# Antibody design against a GlcG/HbpS family heme-binding protein

The target is a GlcG/HbpS family heme-binding protein from *Streptomyces lunaelactis*.

Target sequence: MSINLDTAQTMVERARARAVAIGVPMNIAVVDGGGHLLAFARMDGAILGSIDIALAKAKTSILFNGASENLWEFCKPGGPAPATEYTNGGLIPYAGGLPVHDDNDTLIGAIGISGGMPVQDGEVARIAFGKEAR

Starting Fv, with heavy (HC) and light (LC) chains each numbered sequentially: VH: EVQLVESGGGLVQPGRSLTLSCGASGFTFSKYAMHWVRQAPGKGLEWVSGINPRGGFAGYADSVKGRFIISRDNAKNSLYLHMRSLTAEDTALYYCAKTYHDNDSLMSALAYWGQGTLVTVSS VL: QSVLTQPPSVSAAPGQKVAISCSGSTSKEGGLSISWYQQFPGTAPKLLLYDVNDRASGIPDRFSGSKSGTSATLGITGLQTGDEAVYFCSTWDHSLKTWLFGGGTKLTVL

All structures and binding outcomes here are computed predictions, not measurements.

## CDR-L1

LC G31->L is predicted to stabilize the complex relative to the starting design. The glycine only grazes target E123, and the leucine has no lasting target contact, so any benefit is probably indirect. Elsewhere, HC R54 gains contact with target D105 and LC D51 with target E123, while HC M107 moves from target G122 to E69. HC Y100 loses target K131, and LC L32 loses target E123. This design becomes the reference, the best so far and the base for further mutations.

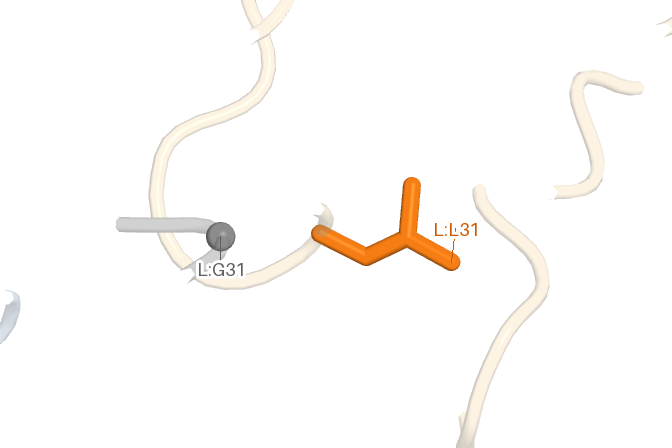
LC G31->L, with the old binder overlaid on the new pose and no target residue near enough to draw; close-ups show old side chains in gray, new ones in orange and target residues in blue. The close-ups each come from a single predicted structure, whose polar contacts are dashed; only those that persist from model to model count as bonds in the text.

## CDR-H3 and the target's C-terminal region

HC H101->Y ranks worse than the reference and is dropped. The histidine lies against target R126 and hydrogen bonds to the backbone of target G130. With tyrosine the complex cannot be placed reliably, so there are no new contacts to explain the result.

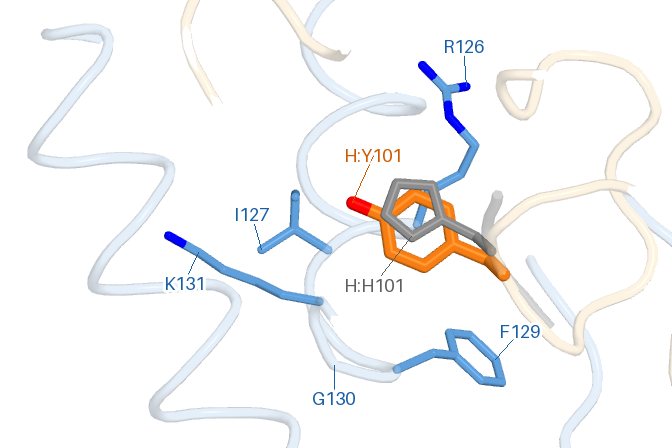
HC H101->Y with target R126, I127, F129, G130 and K131.

HC Y100->F is expected to hurt, and the reference stays. The tyrosine rests on target E132, while the phenylalanine design has no dependable pose. Only a hydroxyl is removed, which may have suited this charged stretch of the target.

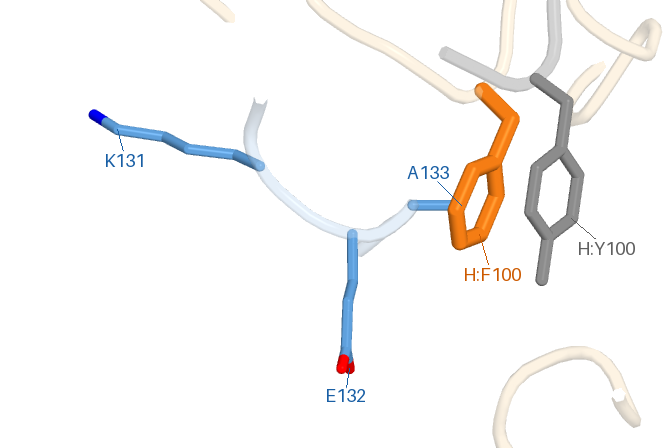
HC Y100->F with target K131, E132 and A133.

With HC N103->A, the design ranks far better and becomes the reference. The asparagine sits against target L98 and F129, whereas alanine keeps F129 and exchanges L98 for R126. A methyl group plausibly suits this greasy patch better than an amide, which must shed water to enter it. HC Y100 regains target K131, HC Y112 hydrogen bonds to target E132, and LC L32 meets target I22. HC F57 and HC D104 give up some contact.

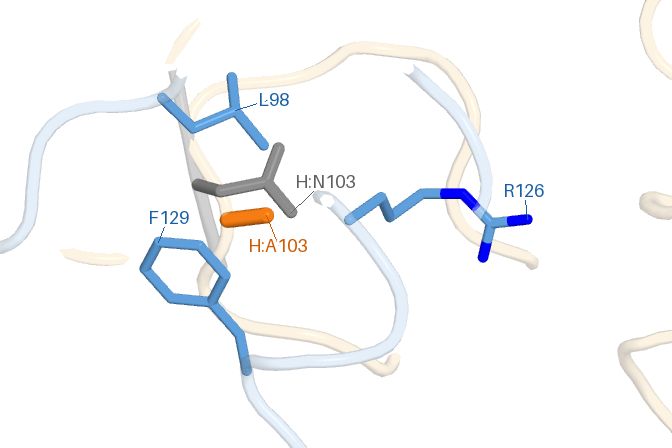
HC N103->A with target L98, R126 and F129.

On this new reference, HC H101->Y is predicted to destabilize the complex and is not kept. The histidine hydrogen bonds to target R126 and the backbone of target G130. Tyrosine lies along target R126, I127 and K131 without those bonds, and LC D51 loses its backbone hydrogen bond to target R18. The added packing apparently does not repay the lost polar interactions.

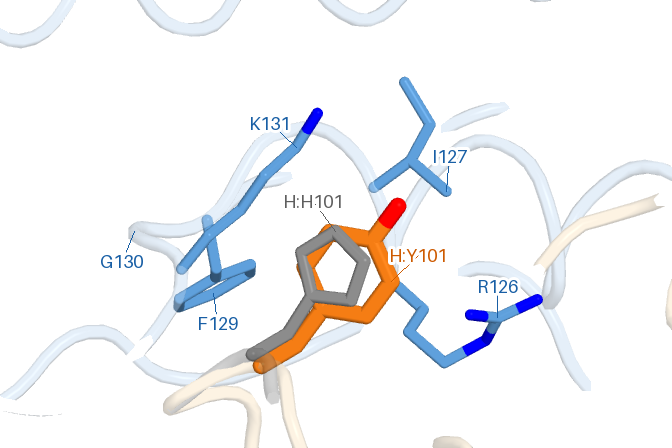
HC H101->Y with target R126, I127, F129, G130 and K131.

## CDR-L1 and the target helices

LC L32->F ranks far worse, leaving the reference unchanged. Leucine sits against target I22 and E123, but phenylalanine lies on target V119 and Q120 instead. Hydrogen bonds from LC S33 and LC H94 to target E123 disappear, as does the one from LC D51 to target R18. LC D51 also ends up near the like charge of target E123. The ring may be too bulky for the leucine's place, unsettling the surrounding polar network.

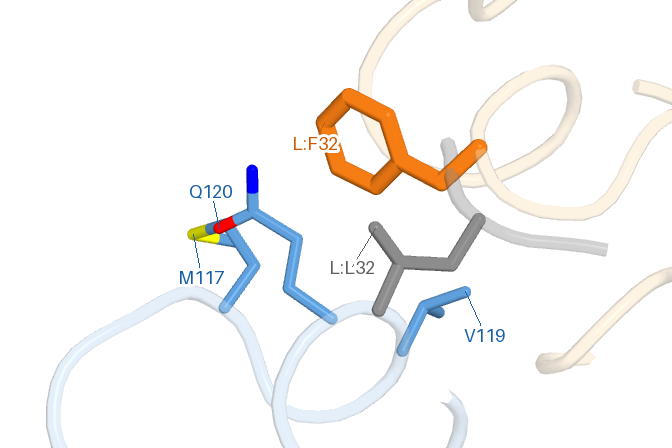
LC L32->F, with the old binder overlaid on the new pose, beside target M117, V119 and Q120.

## CDR-H3 along the target's tail

HC Y100->S is expected to help and is carried forward as the reference. Serine gives up the tyrosine's packing on target K131 and E132 but preserves the main-chain hydrogen bond with E132. HC K98 now forms a salt bridge with target E132, HC H101 reaches target K131, and HC S105 meets target R126, although LC S33 loses its bond to target E123. A small side chain may let these neighbors approach the target. Unlike phenylalanine, serine also retains a hydroxyl.

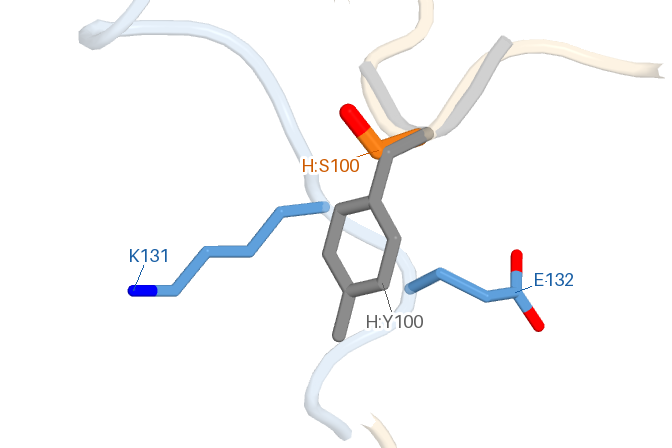
HC Y100->S with target K131 and E132.

HC S100->D is predicted to destabilize the complex strongly, so serine stays. The main-chain bond with target E132 survives, but HC D102 loses its hydrogen bonds to the backbone of target G130, and LC D51 loses its bond to target R18. A likely cause is repulsion between the new carboxylate and target E132.

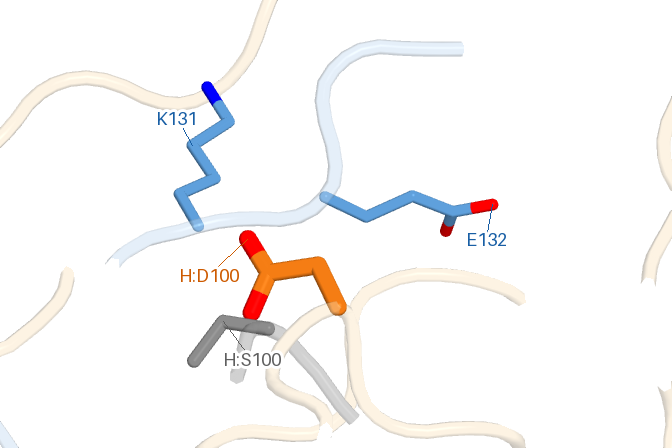
HC S100->D with target K131 and E132.

In the design carrying HC S100, HC H101->Y ranks worse and is set aside. Both rings contact target I127 and K131, so the differences lie elsewhere. HC S108 loses its hydrogen bond to target R126, LC D51 loses its bond to target R18, and LC E29 leaves target Q120. The larger ring may nudge the binder out of position.

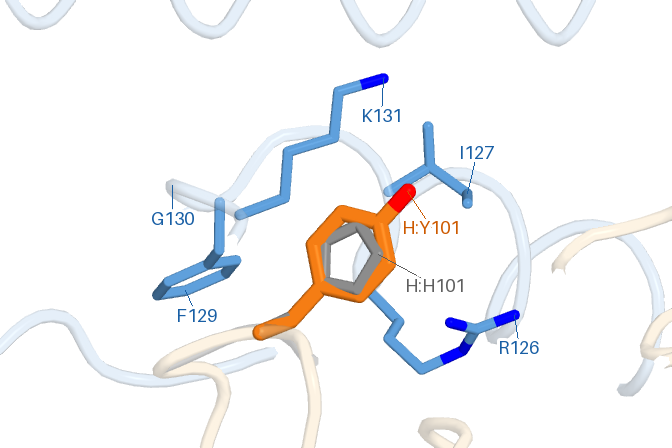
HC H101->Y with target R126, I127, F129, G130 and K131.

## The tip and flanks of CDR-H3

HC D104->V is expected to hurt badly and is discarded. The aspartate rests on P99 in a target strand, and the valine design yields no trustworthy pose. That contact alone does not explain so large an effect, though a hydrophobic, beta-branched residue might fit this turn of the loop poorly.

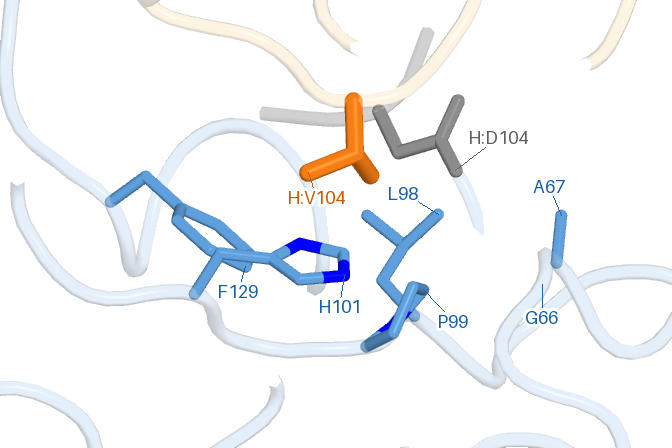
HC D104->V with target G66, A67, L98, P99, H101 and F129.

The design with HC S108->R ranks far worse, and the reference holds. Serine hydrogen bonds to target R126, while arginine leaves the binding pose unresolved. A long, positive side chain beside a target arginine could cause both crowding and repulsion.

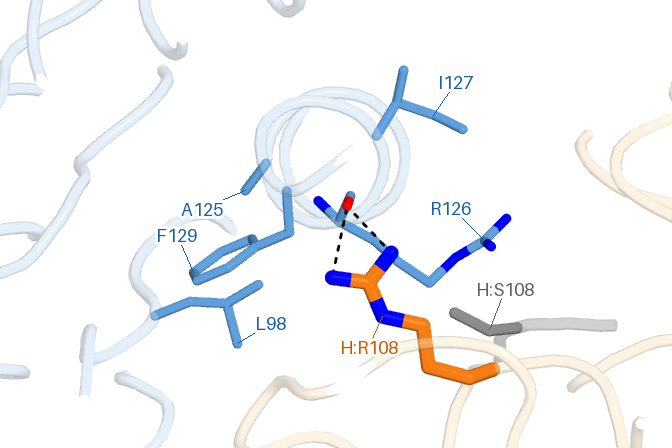
HC S108->R with target L98, A125, R126, I127 and F129.

HC K98->R ranks about level with the reference and is not adopted. Lysine forms a salt bridge with target E132, which arginine only brushes. The bridge may contribute little, or keeping a positive charge nearby may be enough.

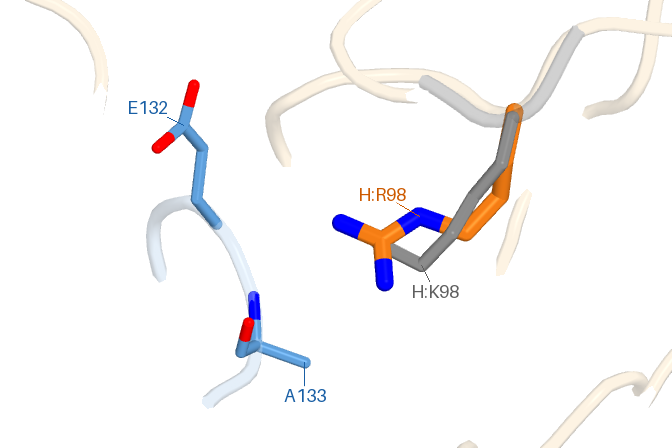
HC K98->R with target E132 and A133.

## CDR-L2

LC R55->P is predicted to make little difference, so arginine remains. Neither residue holds a contact with the target, which is consistent with the neutral result.

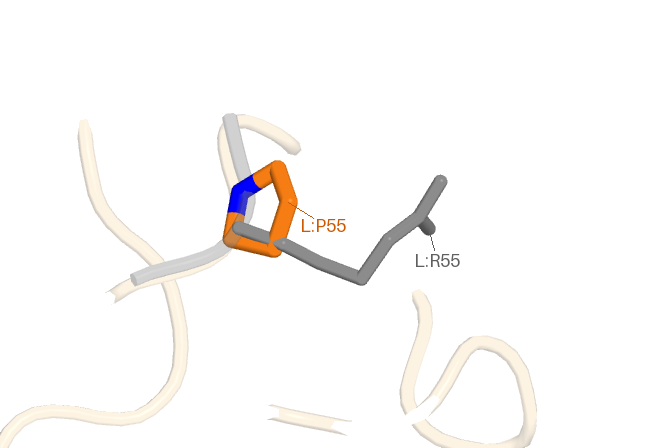
LC R55->P, with no target residue near enough to draw.

## CDR-H3 around target R126

HC S108->A is predicted to destabilize the complex and is not retained. Without the hydroxyl, the hydrogen bond to target R126 fades to a glancing contact. HC S105 also leaves target R126, HC K98 loses its salt bridge, and LC S57 shifts from target R134 to E132. Together with the arginine result, this suggests a need for a small hydrogen-bonding side chain.

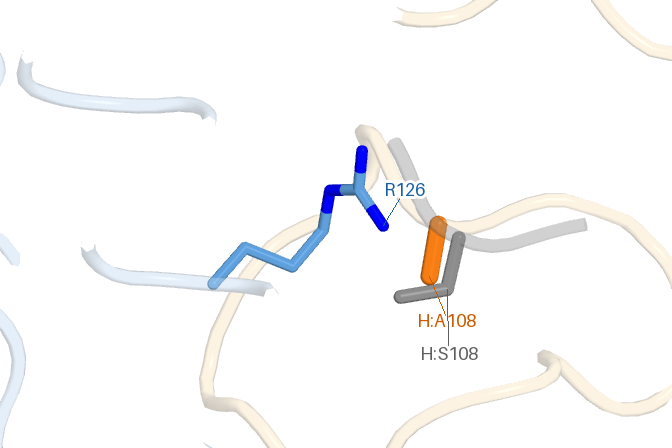
HC S108->A with target R126.

HC H101->F is expected to hurt, and histidine stays. Phenylalanine keeps the histidine's contacts with target I127 and K131 and adds target R126 and G130, but HC D102 loses its hydrogen bonds to the G130 backbone. As with tyrosine, a larger ring seems to gain no net advantage when nearby polar bonds are disturbed.

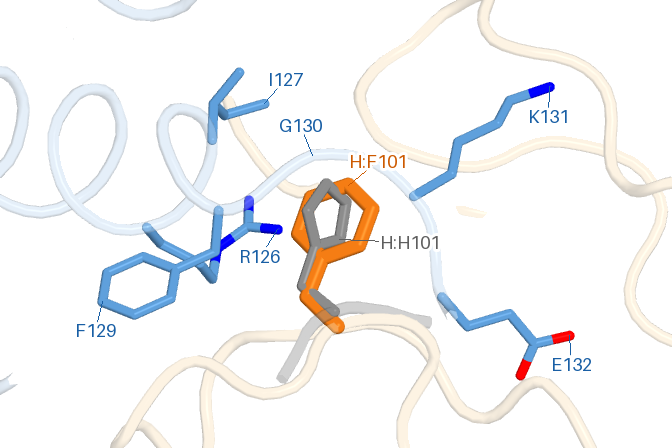
HC H101->F with target R126, I127, F129, G130, K131 and E132.

## The resulting complex

The best design combines LC G31->L, HC N103->A and HC Y100->S. It ranks far better than the start, and its interface is predicted with confidence.

Its sequence: VH: EVQLVESGGGLVQPGRSLTLSCGASGFTFSKYAMHWVRQAPGKGLEWVSGINPRGGFAGYADSVKGRFIISRDNAKNSLYLHMRSLTAEDTALYYCAKTSHDADSLMSALAYWGQGTLVTVSS VL: QSVLTQPPSVSAAPGQKVAISCSGSTSKEGLLSISWYQQFPGTAPKLLLYDVNDRASGIPDRFSGSKSGTSATLGITGLQTGDEAVYFCSTWDHSLKTWLFGGGTKLTVL

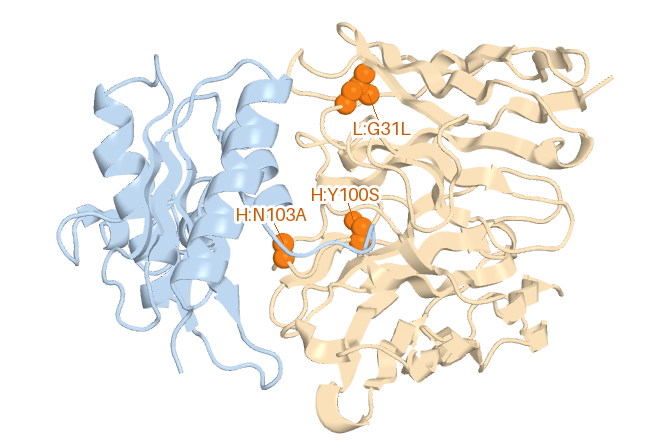
The whole final complex, with the target in pale blue, the binder in pale orange and the side chains that differ from the start as orange spheres.

## What the target wants from a binder

The predictions favor a CDR-H3 with compact side chains along target R126 to E132. They prefer alanine to asparagine at HC 103 against target F129, and serine at HC 108 to bond with target R126. At HC 101, histidine is favored over larger rings. A small, neutral, polar residue suits HC 100, with the main chain there bonding to target E132 and HC D102 bonding to target G130. Aspartate is preferred to valine at HC 104, beside target P99.

On the light chain, the predictions favor leucine at LC 32 against target I22 and E123, and leucine over glycine at LC 31, apparently for indirect reasons. Modelled salt bridges also join LC D51 to target R126, LC D54 to target R18 and K131, HC K31 to target D103, and HC R54 to target D105. No mutation tests these directly. HC 98 tolerates lysine or arginine, and LC 55 tolerates proline.

The predictions argue against a negative charge at HC 100, a long positive side chain at HC 108, and phenylalanine at HC 100, HC 101 or LC 32. Extra packing is not expected to pay here when it costs the hydrogen bonds to target E123, R126 or G130.